Student: The target is subtilisin inhibitor 1 from flowering plants, or one domain of it: MATGGPSAAGAGAAAAAPKDSWPELVGMSSEEAKKKIKEDKPGVDVQVVPADAFVTMDYNTGRVRVFVDSNDKVARAPRIG

The starting design is a 74-residue minibinder: SYEAVERAVVREIERFIRFIKRAGASPELVREIEAAFAQLLKEGRTNLSGAGLVREFLQLRDQIVARVEAELAQ

The predicted pose of the binder on its target:
Amino acid sequence: MATGGPSAAGAGAAAAAPKDSWPELVGMSSEEAKKKIKEDKPGVDVQVVPADAFVTMDYNTGRVRVFVDSNDKVARAPRIG
Amino acid sequence: SYEAVERAVVREIERFIRFIKRAGASPELVREIEAAFAQLLKEGRTNLSGAGLVREFLQLRDQIVARVEAELAQ
């Protein structure tokens, strides 16, 4: 006696990927961007820099650079690194 | 040791800054460059090996040369 097809077992919940970028902050002021990044990751070192600043290419998991234009608006998505 | 590599990098930074000044880099550009190297030396002590410090110095130097050449060509 066939009493039913296979039931879909719920897949185990995948852990959410850690947030490592903030594309939603482009165009915001540096102050608001810094506030939101610190809210998301309180221990991170937020460095506000000019969009054309000379920066190192090392990867630093405790740093987020916020590149701003001459109007103090976030010029590109901040990210960990 | 990290400290020995750091001293060598500091000497190379000083030579490079003299070079870009003689090439005609503006005082404003020189200040930006000095700030970048100061940040490198500061963060390198906690975040980089000696080889990493040399690599990042060379990467910054290449970025700076490209910008100085572009600005002086204007």

How does it sit on the target?

Tutor: The structures and binding changes here are all computed, not measured. The binder's second and third helices surround target Phe54 with Leu29, Ile33, Ala36, Leu60, Ile64 and Arg67. Binder Glu56 and Gln63 hydrogen-bond to the same target loop, while binder Glu43 reaches the neighbouring strands.

Student: The first round changes binder glutamine 63 to leucine and arginine 67 to tyrosine, in helix 3. Gln63 bonds to target Val55's backbone; Arg67 touches target Phe54 and makes a backbone hydrogen bond and salt bridge with target Asp52. Would this help or hurt?

Tutor: Hurt, by prediction. No reliable bound arrangement emerges. Leucine's side chain cannot hydrogen-bond and tyrosine lacks the positive charge, so either could be responsible.

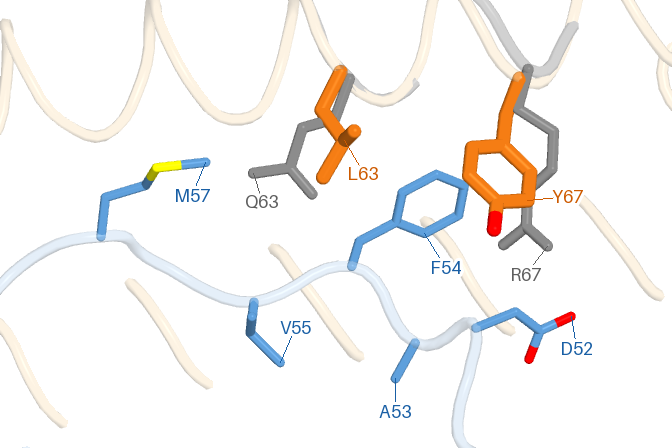
Glutamine 63 to leucine and arginine 67 to tyrosine on the earlier pose, with old side chains gray, new ones orange, and target residues, including Asp52 and Val55, blue. Here and below, any dashes link polar atoms that lie close in one sampled model; some don't hold up in repeat predictions, and the text doesn't count them.

Student: In helix 2, binder Glu32 lies near target Asp52, also negative. Does changing glutamate 32 to leucine damage binding?

Tutor: It doesn't; predicted binding improves greatly, and this becomes the parent sequence, the base for further mutations. Leu32 rests against target Pro50 and Phe54. Trading repulsion for hydrophobic contact apparently outweighs losing binder Arg67's salt bridge.

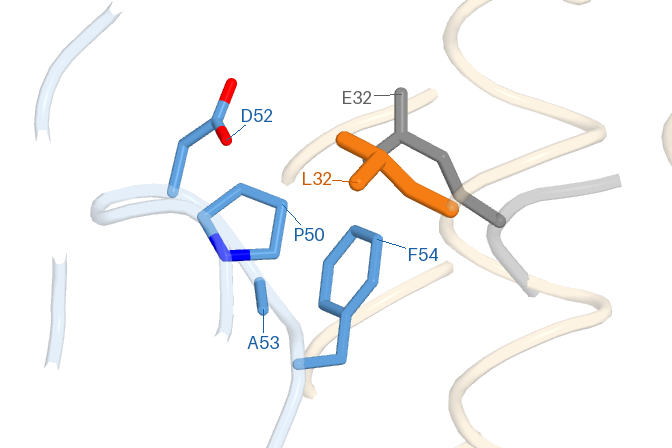
Glutamate 32 to leucine beside target Pro50, Asp52 and Phe54.

Student: Next come binder asparagine 47 to serine and glutamate 56 to tyrosine. Asn47 grazes target Asn60; Glu56 touches target Thr56 and bonds to the target backbone at Met57 and Asp58. True or false: this binds less tightly than the parent sequence.

Tutor: True, as modelled. Ser47 makes no lasting contact. Tyr56 lies against target Thr56 and Asp58 without the backbone bonds, a plausible cost, although binder Gln59 gains one to target Met57.

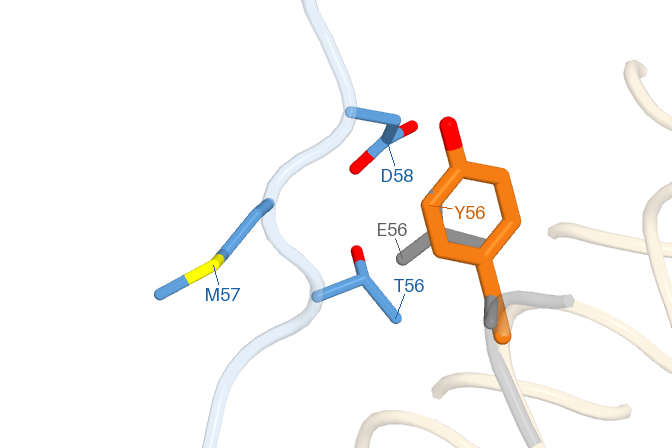
Glutamate 56 to tyrosine beside target Thr56, Met57 and Asp58.

Student: Is changing asparagine 47 to threonine and isoleucine 64 to lysine likely to make the binder stickier? Asn47 skims target Asn60, and Ile64 presses on target Phe54.

Tutor: No, it is predicted to be far less sticky, with no dependable placement. Burying lysine's charge against an aromatic ring may be the trouble, though the mutations aren't separated.

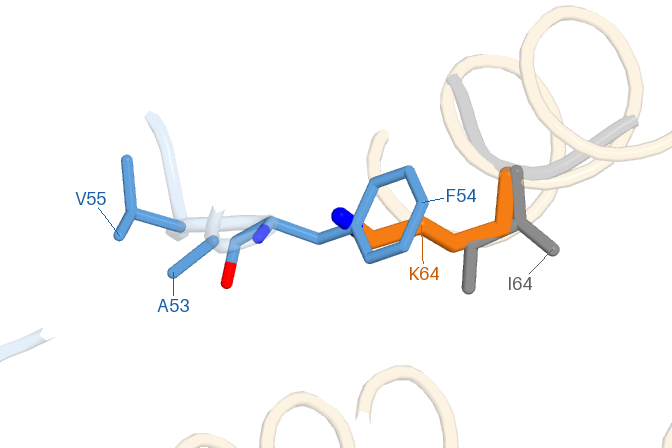
Isoleucine 64 to lysine on the earlier pose, near target Phe54.

Student: Binder Gln39 brushes target Gln47, and binder Gln63 bonds to target Val55. Does binding get worse or better with glutamine 39 to tyrosine and glutamine 63 to valine?

Tutor: Much worse, the model suggests, and the pose is uncertain. Both replacements for Gln63 remove its hydrogen-bonding amide, which may matter, but each comes with another mutation.

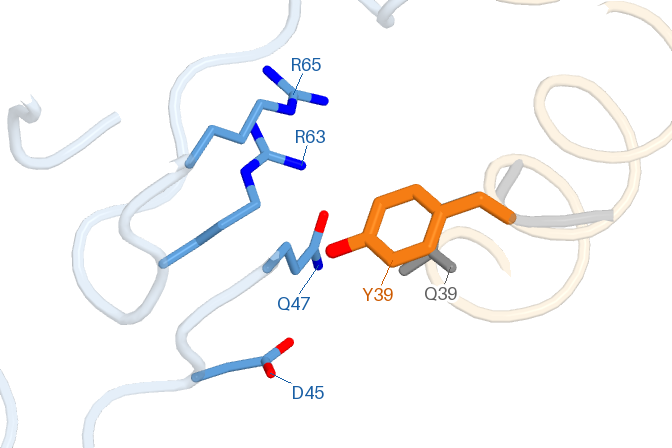
Glutamine 39 to tyrosine on the earlier pose, near target Gln47 and Arg63.

Student: Would binder glutamine 39 to lysine with leucine 60 to arginine help or hurt? Gln39 just reaches target Gln47, while Leu60 covers target Phe54, Val55 and Thr56.

Tutor: Hurt badly, in the prediction, leaving no convincing complex. Leu60 is central to the interface, where a long, charged arginine probably fits poorly. Lys39 could contribute too.

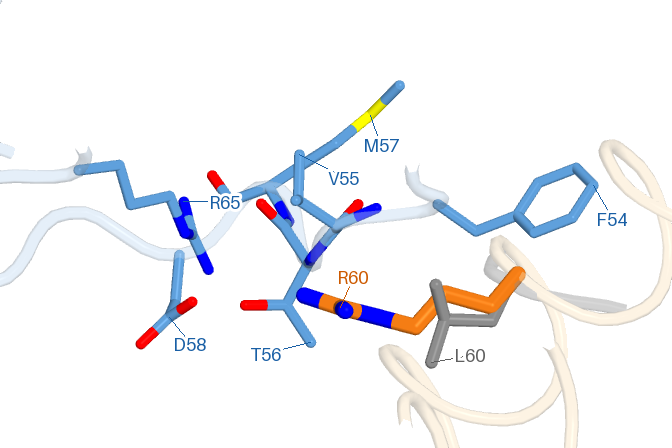
Leucine 60 to arginine on the earlier pose, near target Phe54, Val55 and Thr56.

Student: Binder Ile33 contacts target Phe54, and binder Gln59 contacts target Met57. Assess whether isoleucine 33 to alanine with glutamine 59 to asparagine damages binding.

Tutor: It doesn't; computed binding improves, and both mutations join the parent sequence. Ala33 hardly reaches target Phe54, Asn59 stays against target Met57, and binder Leu32 adds contact with target Asp52. Smaller side chains might let the helices settle better, but the contacts don't clearly explain the gain.

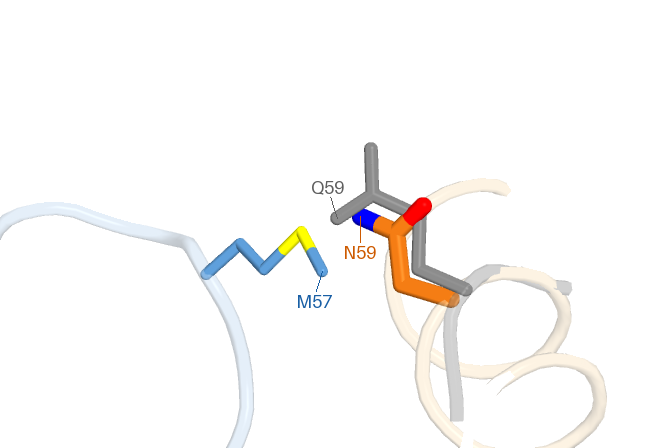
Glutamine 59 to asparagine beside target Met57.

Student: Now take binder asparagine 59 to tryptophan and isoleucine 64 to tryptophan, at positions touching target Met57 and Phe54 respectively. True or false: binding weakens.

Tutor: True; it is expected to weaken sharply, and the binder can't be placed with confidence. Two bulky rings on helix 3 may crowd the target loop.

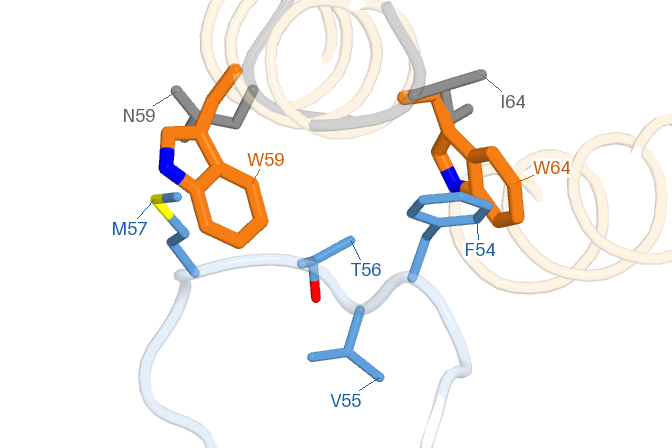
Asparagine 59 and isoleucine 64 to tryptophan on the earlier pose, near target Phe54 and Met57.

Student: Binder Glu56 bonds to the target backbone at Met57 and Asp58, and binder Arg67 does so at Asp52 while touching target Phe54. Is glutamate 56 to threonine with arginine 67 to glycine likely to be stickier?

Tutor: No, far less sticky by prediction, without a trustworthy pose. Threonine may be too short to reach the backbone, while glycine removes a side chain and can loosen a helix.

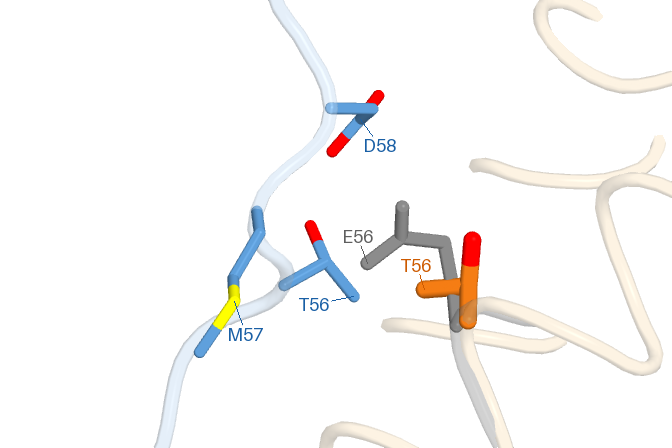
Glutamate 56 to threonine on the earlier pose, near target Met57 and Asp58.

Student: In binder helix 2, Leu29 meets target Phe54 and Asn47 grazes target Asn60. Can you tell me whether leucine 29 to threonine with asparagine 47 to serine binds worse or better?

Tutor: Better, according to the model, so the parent sequence takes both. Thr29 still meets target Phe54 and Ser47 still grazes target Asn60, leaving the gain unexplained. Ser47's presence here suggests that Tyr56 is the liability in their earlier pairing.

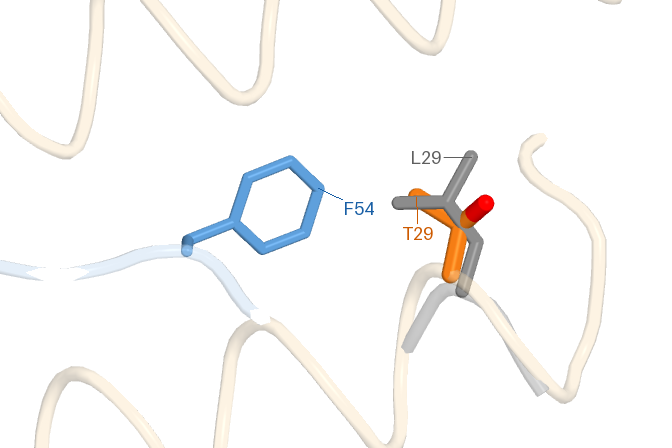
Leucine 29 to threonine beside target Phe54.

Student: Binder Ala36 sits against target Phe54. Would alanine 36 to phenylalanine help or hurt?

Tutor: Hurt; predicted binding falls steeply, and no credible pose remains. This mutation stands alone, so the loss belongs to it. Alanine's methyl group probably leaves room for the target's ring, room that a second ring would take away.

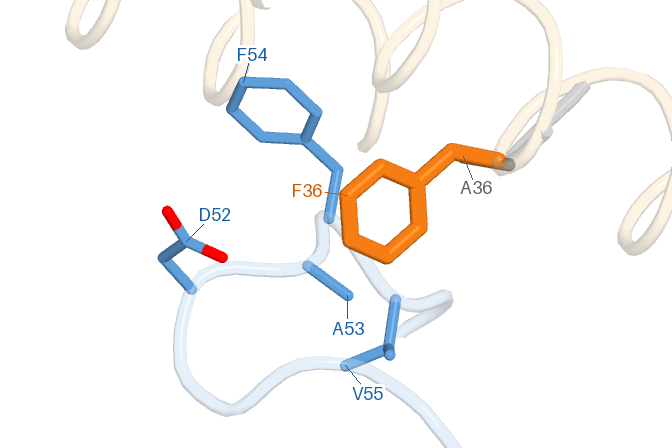
Alanine 36 to phenylalanine on the earlier pose, near target Phe54.

Student: Binder Asn59 touches target Met57, and binder Leu60 spans target Phe54 through Thr56. Does asparagine 59 to tryptophan with leucine 60 to methionine damage binding?

Tutor: It does; modelled binding suffers greatly. Both new residues keep those partners, but Leu48, in a binder loop, loses contact with target Asp58. The altered shapes may shift the binder, though the contacts hardly account for so large a drop.

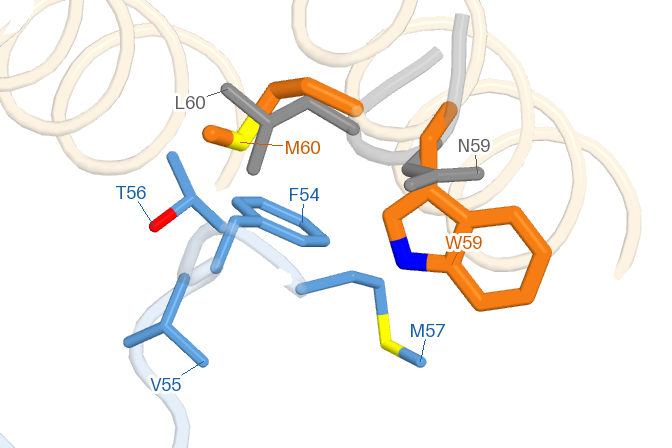
Asparagine 59 to tryptophan and leucine 60 to methionine beside target Phe54 through Met57.

Student: Binder Thr29 and Leu32 both touch target Phe54, and Leu32 also meets target Pro50 and Asp52. True or false: threonine 29 to valine with leucine 32 to histidine binds less tightly than the parent sequence.

Tutor: True, far less tightly in the prediction, and how it would sit is unclear. The more polar histidine may undo leucine's hydrophobic packing, consistent with glutamate's poorer showing there, though Val29 could share the blame.

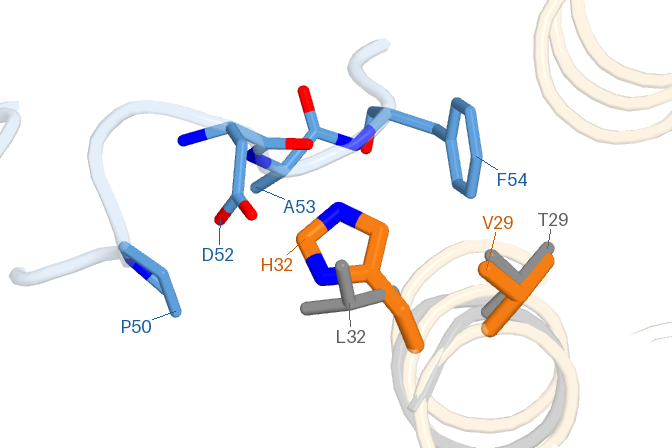
Threonine 29 to valine and leucine 32 to histidine on the earlier pose, near target Pro50 and Phe54.

Student: This round pairs binder alanine 36 to phenylalanine with glutamate 43 to tryptophan. Ala36 touches target Phe54. Glu43, though near target Asp45, bonds to target Gln47 and forms a salt bridge with target Arg63. Likely stickier?

Tutor: No, much less sticky as computed, with no settled placement. Tryptophan cannot form that salt bridge, but Phe36 alone already causes a large loss, so this says little about binder position 43.

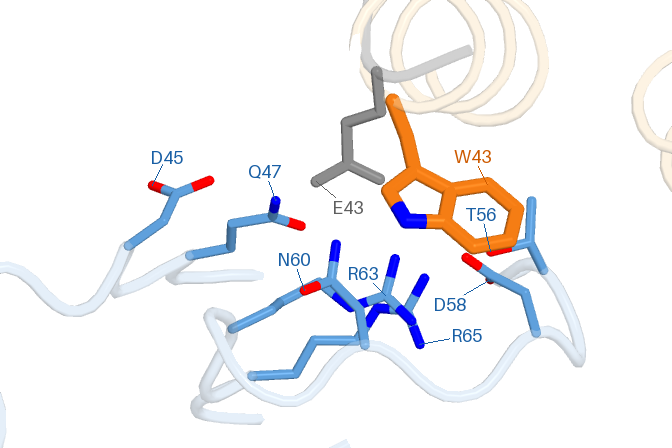
Glutamate 43 to tryptophan on the earlier pose, near target Asp45, Gln47 and Arg63.

Student: In the current parent sequence, Gln39 rests against target Gln47. Does binding get worse or better with glutamine 39 to aspartate?

Tutor: Worse, the model indicates. Asp39 holds no steady contact, and binder Leu40 comes away from target Thr56. Aspartate is probably too short, and its charge may be unwelcome near a surface bearing target Asp45.

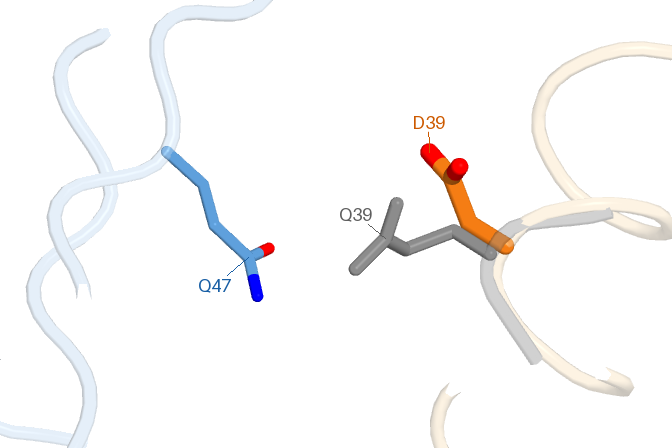
Glutamine 39 to aspartate beside target Gln47.

Student: Binder Ala35 has no lasting target contact. Binder Glu56 lies along target Thr56, Met57 and Asp58, bonding to the backbone of the latter two despite the aspartate's like charge. Assess whether alanine 35 to glutamine with glutamate 56 to glutamine damages binding.

Tutor: It does; predicted binding suffers heavily. Gln35 only skims target Pro50. Gln56 keeps the target Thr56 contact and Met57 bond, but both it and binder Leu48 lose target Asp58. Glutamate's two acceptor oxygens may be worth more than the repulsion costs, although Gln35's effect isn't isolated.

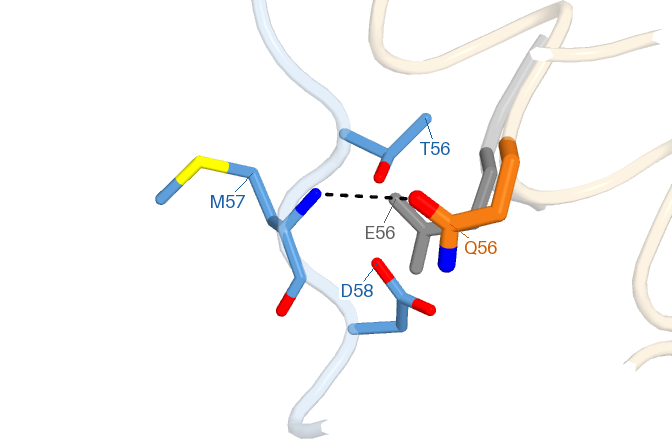
Glutamate 56 to glutamine beside target Thr56, Met57 and Asp58.

Student: Which design comes out best?

Tutor: The one carrying Thr29, Leu32, Ala33, Ser47 and Asn59, which has a confidently modelled interface and is predicted to bind far better than the start: SYEAVERAVVREIERFIRFIKRAGASPETVRLAEAAFAQLLKEGRTSLSGAGLVREFLNLRDQIVARVEAELAQ

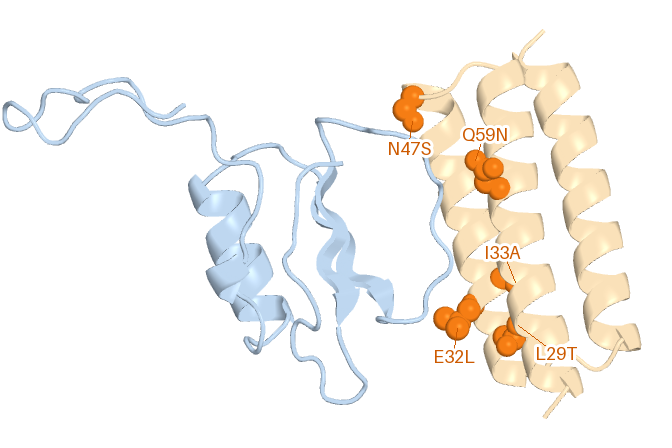
The final complex, with the target pale blue, the binder pale orange, and side chains differing from the start as orange spheres.

Student: What does this target want from a binder?

Tutor: The predictions favor a snug, mostly hydrophobic pocket for target Phe54, built from binder Leu32, Ala36, Leu60 and Ile64. The clearest evidence supports leucine over glutamate at binder position 32, small alanine over phenylalanine at 36 and, outside the pocket, glutamine over aspartate at 39. Smaller residues are accommodated at binder positions 29, 33 and 59.

They also favor polar side chains that reach the target loop's backbone, namely binder Glu56, Gln63 and Arg67, though that rests on paired mutations. Binder Glu43's salt bridge and Leu48's packing persist in the best design, but neither is tested alone. The modelled losses argue against putting charges or bulky rings in the pocket, or giving up those backbone hydrogen bonds.